The target, a HEAT repeat-containing protein from Achromobacter sp. MFA1 R4: MANLYTKSEIERLLGSTDRSVVADALLNLCFNSDDPEWILDKCIQAIKDGGDDEIKGLAITCIGHVARMHKRIDRNRVMPILDRELDNPVLSGRAQDALDDIDQFVE

The starting binder, a nanobody (VHH): QVQLVESGGGLVQSGDSLRLSCTASGRSISALYLGWYRQAPGKRRELVADITPDGRTNYADSVKGRFTISRDNTKDTVYLQMNSLKPEDTAVYYCNAISAADLGEYWGKGTQVTVSS

Here is the predicted structure of the unmutated complex.
Amino acid sequence: MANLYTKSEIERLLGSTDRSVVADALLNLCFNSDDPEWILDKCIQAIKDGGDDEIKGLAITCIGHVARMHKRIDRNRVMPILDRELDNPVLSGRAQDALDDIDQFVE
Amino acid sequence: QVQLVESGGGLVQSGDSLRLSCTASGRSISALYLGWYRQAPGKRRELVADITPDGRTNYADSVKGRFTISRDNTKDTVYLQMNSLKPEDTAVYYCNAISAADLGEYWGKGTQVTVSS
Repeated sequence: MANLYTKSEIERLLGSTDRSVVADALLNLCFNSDDPEWILDKCIQAIKDGGDDEIKGLAITCIGHVARMHKRIDRNRVMPILDRELDNPVLSGRAQDALDDIDQFVE
Repeated sequence: QVQLVESGGGLVQSGDSLRLSCTASGRSISALYLGWYRQAPGKRRELVADITPDGRTNYADSVKGRFTISRDNTKDTVYLQMNSLKPEDTAVYYCNAISAADLGEYWGKGTQVTVSS
């Protein structure tokens, strides 16, 4: 049986203190949702709220994946976030990868 | 670290079938998000298909009904079954994996598929 979570269930899991639960929820929403605007909302929230660079990094990669899967992305929402993370030495590589995805996949 | 090795590419005629394989080492694929991408000369890389750990699949419109992605966790292998091949399917095909465990993304080196008319 496929593991389909509602948006409400995913949002609850994203609030967990268990890093592996949050990471699984991010990947689940990224790959299983057909709502790219909601995916971006959750990824941006994880980047802004996070004190955990590994979770932020995964959320940044998921933004790139939205570009790959949906070929459209709200640049006004994501570009300031990604540009800021280029200045973060831990996350700059992931931020550049997501920017490359947007350039390559978004029409 | 995960290493991905593709195989099964080759030269075939229009209408033929091929099955690509991608074998992972360094980690079990059971928790990996896996995908196939392709890049033809002079074109952008595109997502062909992906498959989640729980078996949900997604396909590019250009391959729906012709290609099937599948996983065999006991062999740490992801497959792309390609039926009714067209010259437009000519590309280097790349295996991709994303891991929630180490938060990494991994790419194979690719395998060439050439479809002659």

The site is mostly helical. The binder's CDR1 and CDR2 lie against target Leu27, Phe31, Asn32 and the N-terminal loop, while CDR3 stretches from Leu27 to Glu54, Leu58, Arg68 and Arg94. Framework residues also meet the target, around Arg68, Met69 and Gln104. Numbering is sequential along each chain, with no antibody scheme applied.

Every structure and binding outcome here is computed, not measured. Each variant is made from, and compared with, the incumbent, the best design so far.

Could Y33L with E105P give the binder a tighter hold on the target?

Prediction: No, a far looser hold. In the incumbent, CDR1 Tyr33 rests on target Leu27 and Phe31, and CDR3 Glu105 forms a salt bridge with Arg68. The variant has no reliable docked position. Losing the ring, losing the charge or constraining the loop with proline could each be responsible.

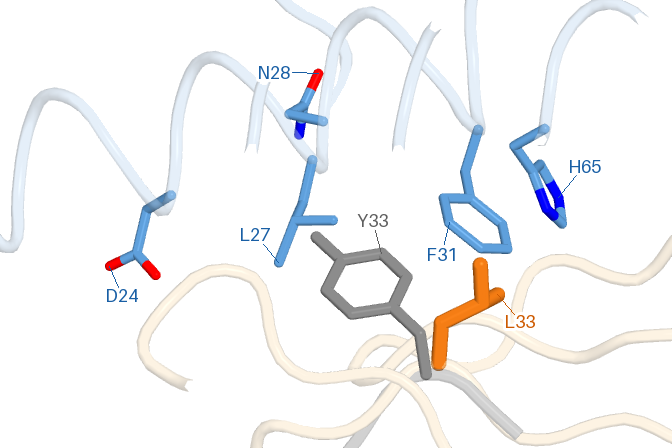
Y33L, laid onto the incumbent's pose near Asp24, Leu27, Asn28, Phe31 and His65, with the old side chain gray, the new one orange and target residues blue. Each close-up shows one of several predicted models, with close polar atoms joined by dashes; the text follows the consensus of the predictions, so the two can differ.

Will Y33M with N96M let the binder engage the target more strongly?

Prediction: No, far less strongly. Methionines replace both the ring at 33 and CDR3 Asn96, which only grazes target Arg68. Again the binding pose is uncertain. Both variants so far remove Tyr33, hinting that its ring matters, but neither isolates it.

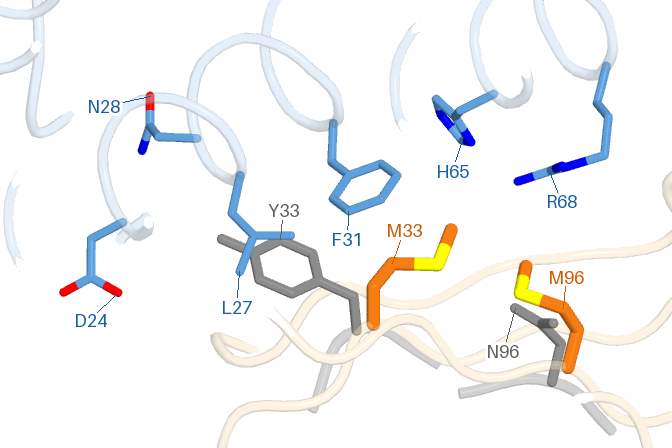
Y33M and N96M near target Asp24, Leu27, Asn28, Phe31, His65 and Arg68.

Suppose someone swaps in R56K. Is that an upgrade for binding?

Prediction: No, more of a wash. CDR2 Arg56 touches target Ala2, Leu4 and Asn32 and hydrogen-bonds to Asn32. Lysine keeps only the packing against Asn32, so the other contacts seem to add little.

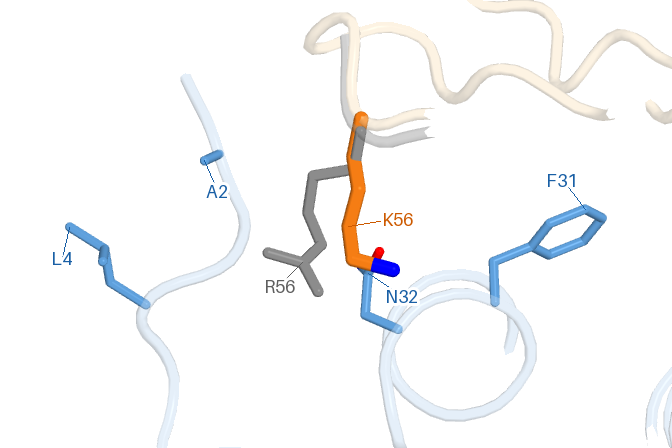
R56K beside target Ala2, Leu4, Phe31 and Asn32.

Could A100V tighten the binder's hold?

Prediction: No, the hold loosens. CDR3 Ala100 brushes target Ala23, Asp24 and Leu27, whereas valine settles against Leu27. The firmer contact does not explain the loss, though a branched side chain may be awkward this close to the helix.

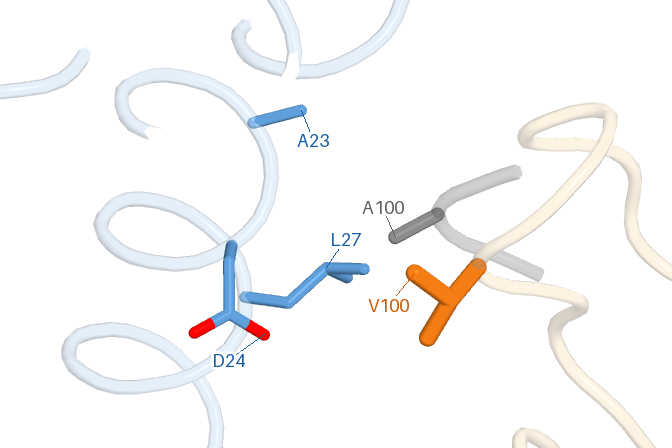
A100V beside target Ala23, Asp24 and Leu27.

Will L103I make the binder engage more strongly?

Prediction: No, less strongly. CDR3 Leu103 lies against target Glu54 and Leu58, its backbone hydrogen-bonded to Arg94. Isoleucine keeps Glu54 and reaches Arg19, Ala23 and Ile55, but gives up Leu58 and the hydrogen bond. Binder Ala100 gains packing on Ala23 and Asp24, while Leu47 leaves Met69. Branching next to the backbone may disturb the bond to Arg94.

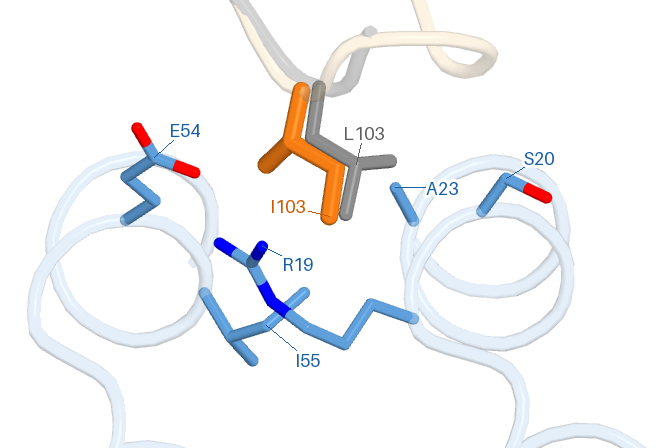
L103I near target Arg19, Ser20, Ala23, Glu54 and Ile55, with the old binder laid onto the new pose.

Suppose L103F goes in. Is that an upgrade?

Prediction: Yes, an upgrade. Phenylalanine reaches the same target residues as isoleucine, with the same shifts at binder Ala100 and Leu47, yet keeps the backbone bond to Arg94. Binder Glu105 also gains contact with Thr61. The ring probably succeeds by covering the nonpolar surface around Ala23 and Ile55 without sacrificing that bond. This variant becomes the incumbent.

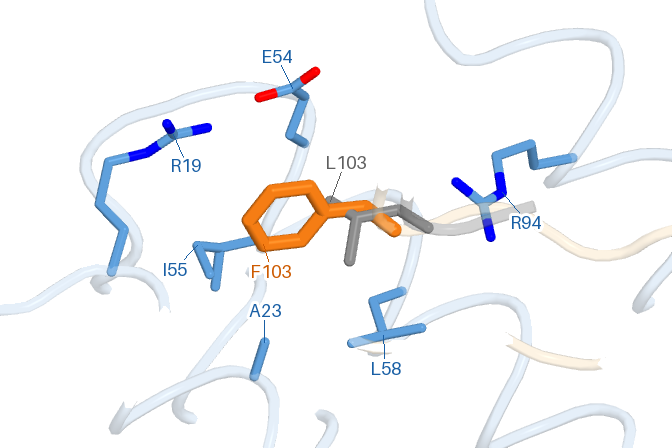
L103F among target Arg19, Ala23, Glu54, Ile55, Leu58 and Arg94.

Could D50Q give a tighter hold?

Prediction: No, the hold stays similar. CDR2 Asp50 sits against target Phe31. The longer, neutral glutamine keeps that contact, reaches Met69 and hydrogen-bonds to His65. These additions bring no evident benefit, and Asp50 stays.

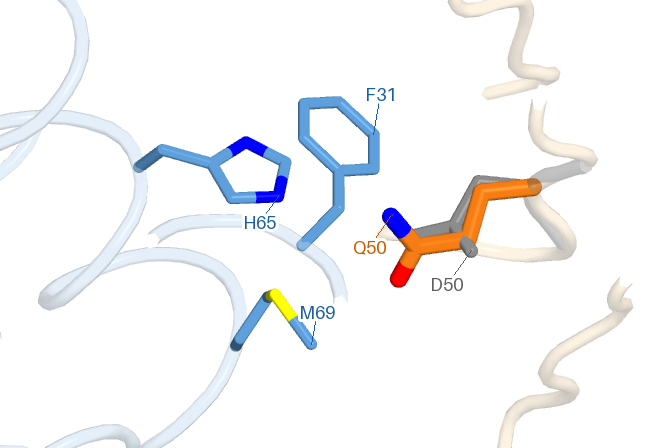
D50Q beside target Phe31, His65 and Met69.

Will S99V with E105L strengthen engagement?

Prediction: No, it weakens greatly. CDR3 Ser99 skims target Leu27 and Leu58, and valine finds no lasting contact. Leucine at 105 loses the Arg68 salt bridge and only grazes Thr61 and Arg94. In the framework, Tyr37 and Arg44 lose packing on target Phe105 and Gln104, and gains such as an Arg44 salt bridge to target Asp103 do not compensate. The missing Glu105 charge is a plausible cause, but S99V may contribute.

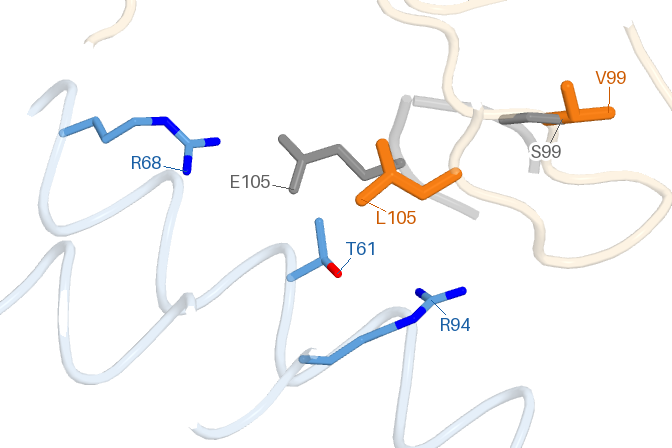
E105L and S99V, with target Thr61, Arg68 and Arg94.

Suppose someone introduces P53R and N58M. Is binding upgraded?

Prediction: Yes, it is. In CDR2, Pro53 has no stable contact, whereas arginine forms a salt bridge with target Asp24. Asn58 hardly reaches target Met69, whereas methionine packs against it. Binder Tyr33 adds a hydrogen bond to Asp24 and contact with Asn28, Leu47 regains Met69, and Ala100 slips off Ala23. Both the charge pairing and the nonpolar pairing make chemical sense, so neither gets sole credit. The incumbent now carries both mutations.

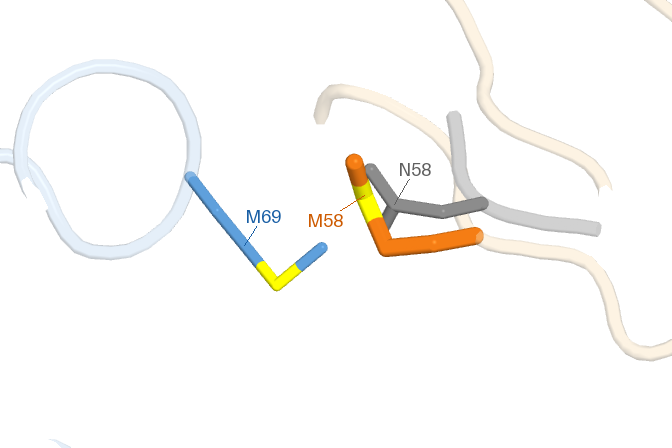
N58M beside target Met69.

Could R56L make the hold tighter?

Prediction: No, it stays similar. Leucine preserves the packing on target Leu4 and Asn32 but loses arginine's hydrogen bonds to Asn32. Binder Asp54 also loses its bond to the Asn3 backbone. Together with the lysine result, this suggests that position 56 needs neither those bonds nor a positive charge.

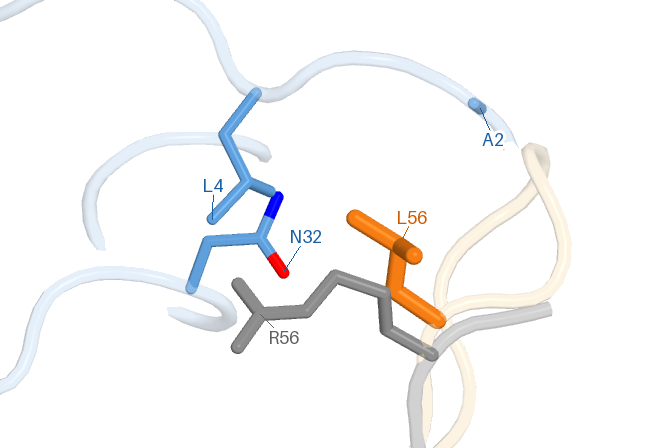
R56L beside target Ala2, Leu4 and Asn32.

Will F103L let this incumbent engage more strongly?

Prediction: No, far less strongly. Leucine retains target Ala23, Glu54 and the backbone bond to Arg94, but lacks the ring's contacts with Arg19 and Ile55. Isoleucine has those contacts without the bond, so the position appears to need both.

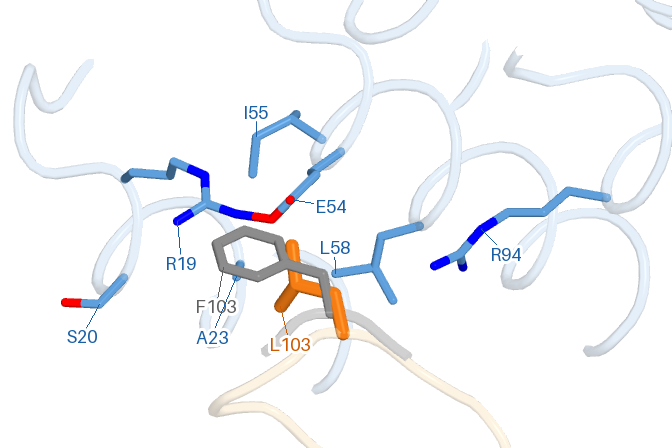
F103L among target Arg19, Ser20, Ala23, Glu54, Ile55, Leu58 and Arg94.

Suppose T52S is swapped in. Does that upgrade binding?

Prediction: Yes, an upgrade. CDR2 Thr52 lies against target Phe31. Serine stays there and adds a hydrogen bond to Asn32, while binder Asp54 and Arg56 lose their bonds to Asn3 and Asn32. Dropping the methyl group may free the hydroxyl to face Asn32. Ser52 joins the incumbent.

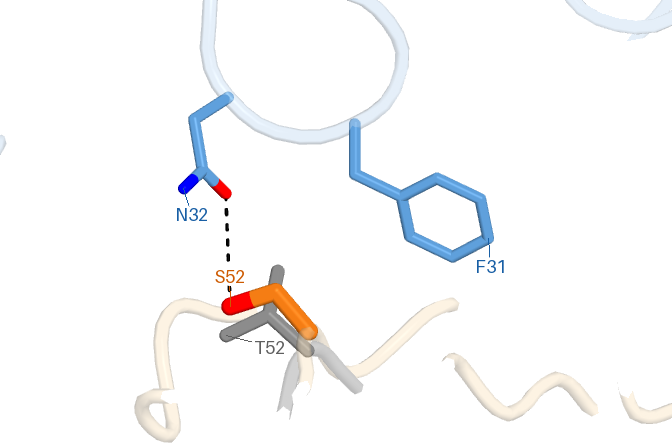
T52S beside target Phe31 and Asn32.

Could G104N give the binder a tighter hold?

Prediction: No, a similar one. CDR3 Gly104 is just within reach of target Arg94, and asparagine hydrogen-bonds to it. The bond may only repay the cost of displacing water or losing glycine's flexibility.

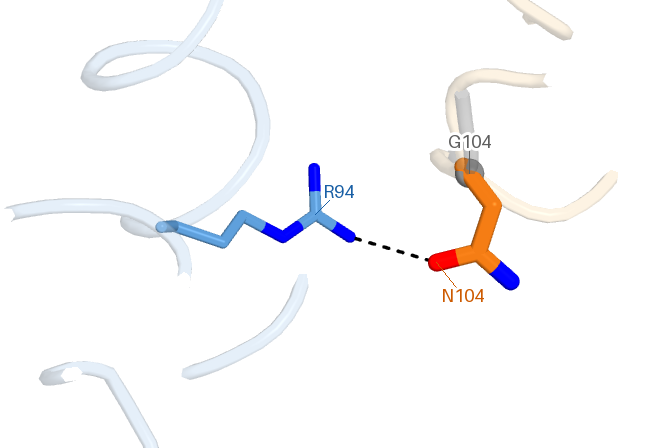
G104N beside target Arg94.

Will R56I with F103E make engagement stronger?

Prediction: No, far weaker. Isoleucine at 56 touches target Asn32, as arginine does. Glutamate at 103 keeps the backbone bond to Arg94 and touches Leu58, but abandons Arg19, Ala23 and Ile55 and puts a negative charge beside Glu54. Given the earlier tolerance at 56, F103E is the likelier cause, though it is not tested alone.

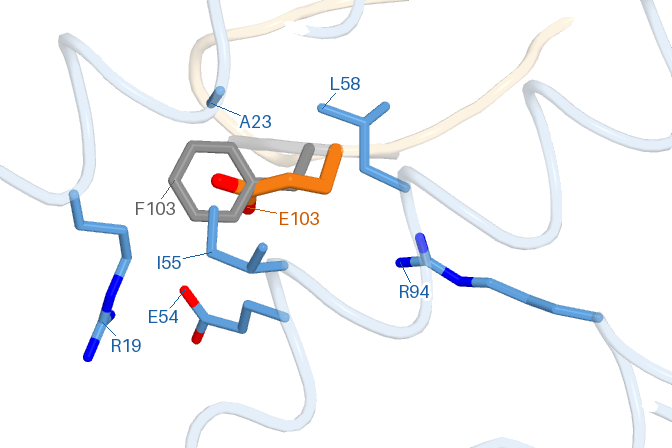
F103E among target Arg19, Ala23, Glu54, Ile55, Leu58 and Arg94.

Suppose someone makes N96Q. Is that an upgrade for binding?

Prediction: No, a large downgrade. Binder Asn96 only skirts target Arg68, and glutamine makes no persistent contact. Binder Glu105 loses its Arg68 salt bridge and Tyr37 leaves target Phe105, although Ala100 and Phe103 pick up Ala23 and Leu58. Asn96 may help arrange its neighbours around Arg68, a role that a longer side chain could upset. N96M may therefore also have contributed to the loss seen with Y33M.

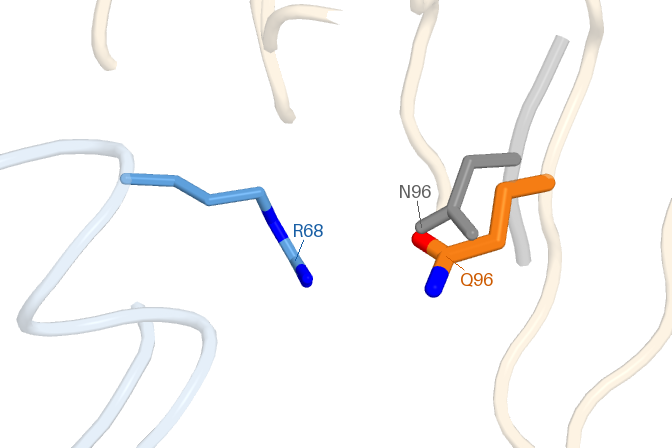
N96Q near target Arg68.

Could I51M tighten the hold?

Prediction: No, the hold stays similar. Isoleucine and methionine at this CDR2 position both make only glancing contact with target Phe31. Binder Asp54 and Ala100 gain packing on Ala2 and Ala23, to no apparent effect.

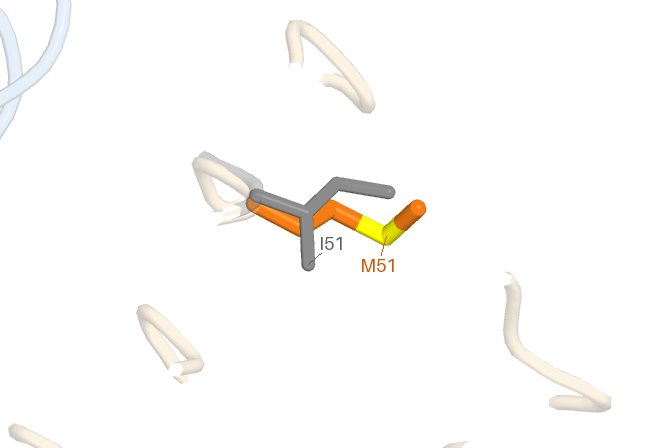
I51M, with no target residue close enough to be drawn.

The best design overall carries T52S, P53R, N58M and L103F. It is predicted to bind far better than the starting nanobody, with a confidently modelled interface.

Its sequence: QVQLVESGGGLVQSGDSLRLSCTASGRSISALYLGWYRQAPGKRRELVADISRDGRTMYADSVKGRFTISRDNTKDTVYLQMNSLKPEDTAVYYCNAISAADFGEYWGKGTQVTVSS

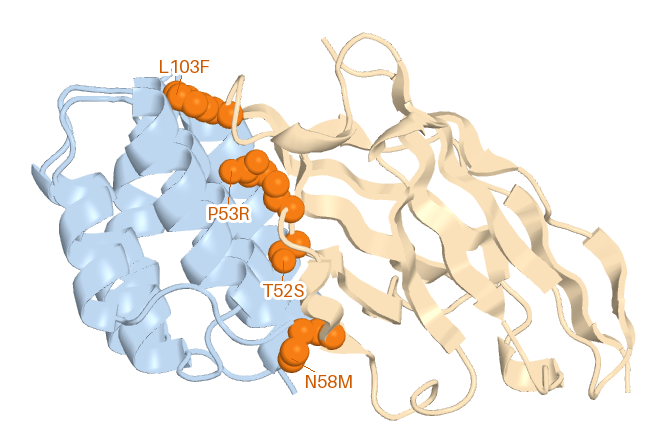
The final complex, with the target pale blue, the binder pale orange and the side chains that differ from the start as orange spheres.

In CDR3, the predictions favor an aromatic ring at binder position 103, spanning target Arg19, Ala23, Glu54 and Ile55 while its backbone bonds to Arg94. They also favor a small alanine at 100, asparagine at 96 and an acidic Glu105 facing Arg68. Every variant that loses this salt bridge is predicted to bind far worse, although none changes 105 alone.

In CDR2, they favor a small hydroxyl at 52 for target Asn32 and, tested only as a pair, a positive Arg53 for Asp24 and a nonpolar Met58 for Met69. The best model also keeps binder Tyr33 and Ile98 over Leu27 and Phe31, with framework Tyr37, Arg44 and Leu47 meeting Arg68, Gln104 and Met69 respectively.

Binder positions 50, 51, 56 and 104 tolerate the single mutations tried, without predicted gain. The changes to avoid are an aliphatic or acidic side chain at 103, valine at 100, a longer side chain at 96 and, more tentatively, removing the ring at 33 or the charge at 105.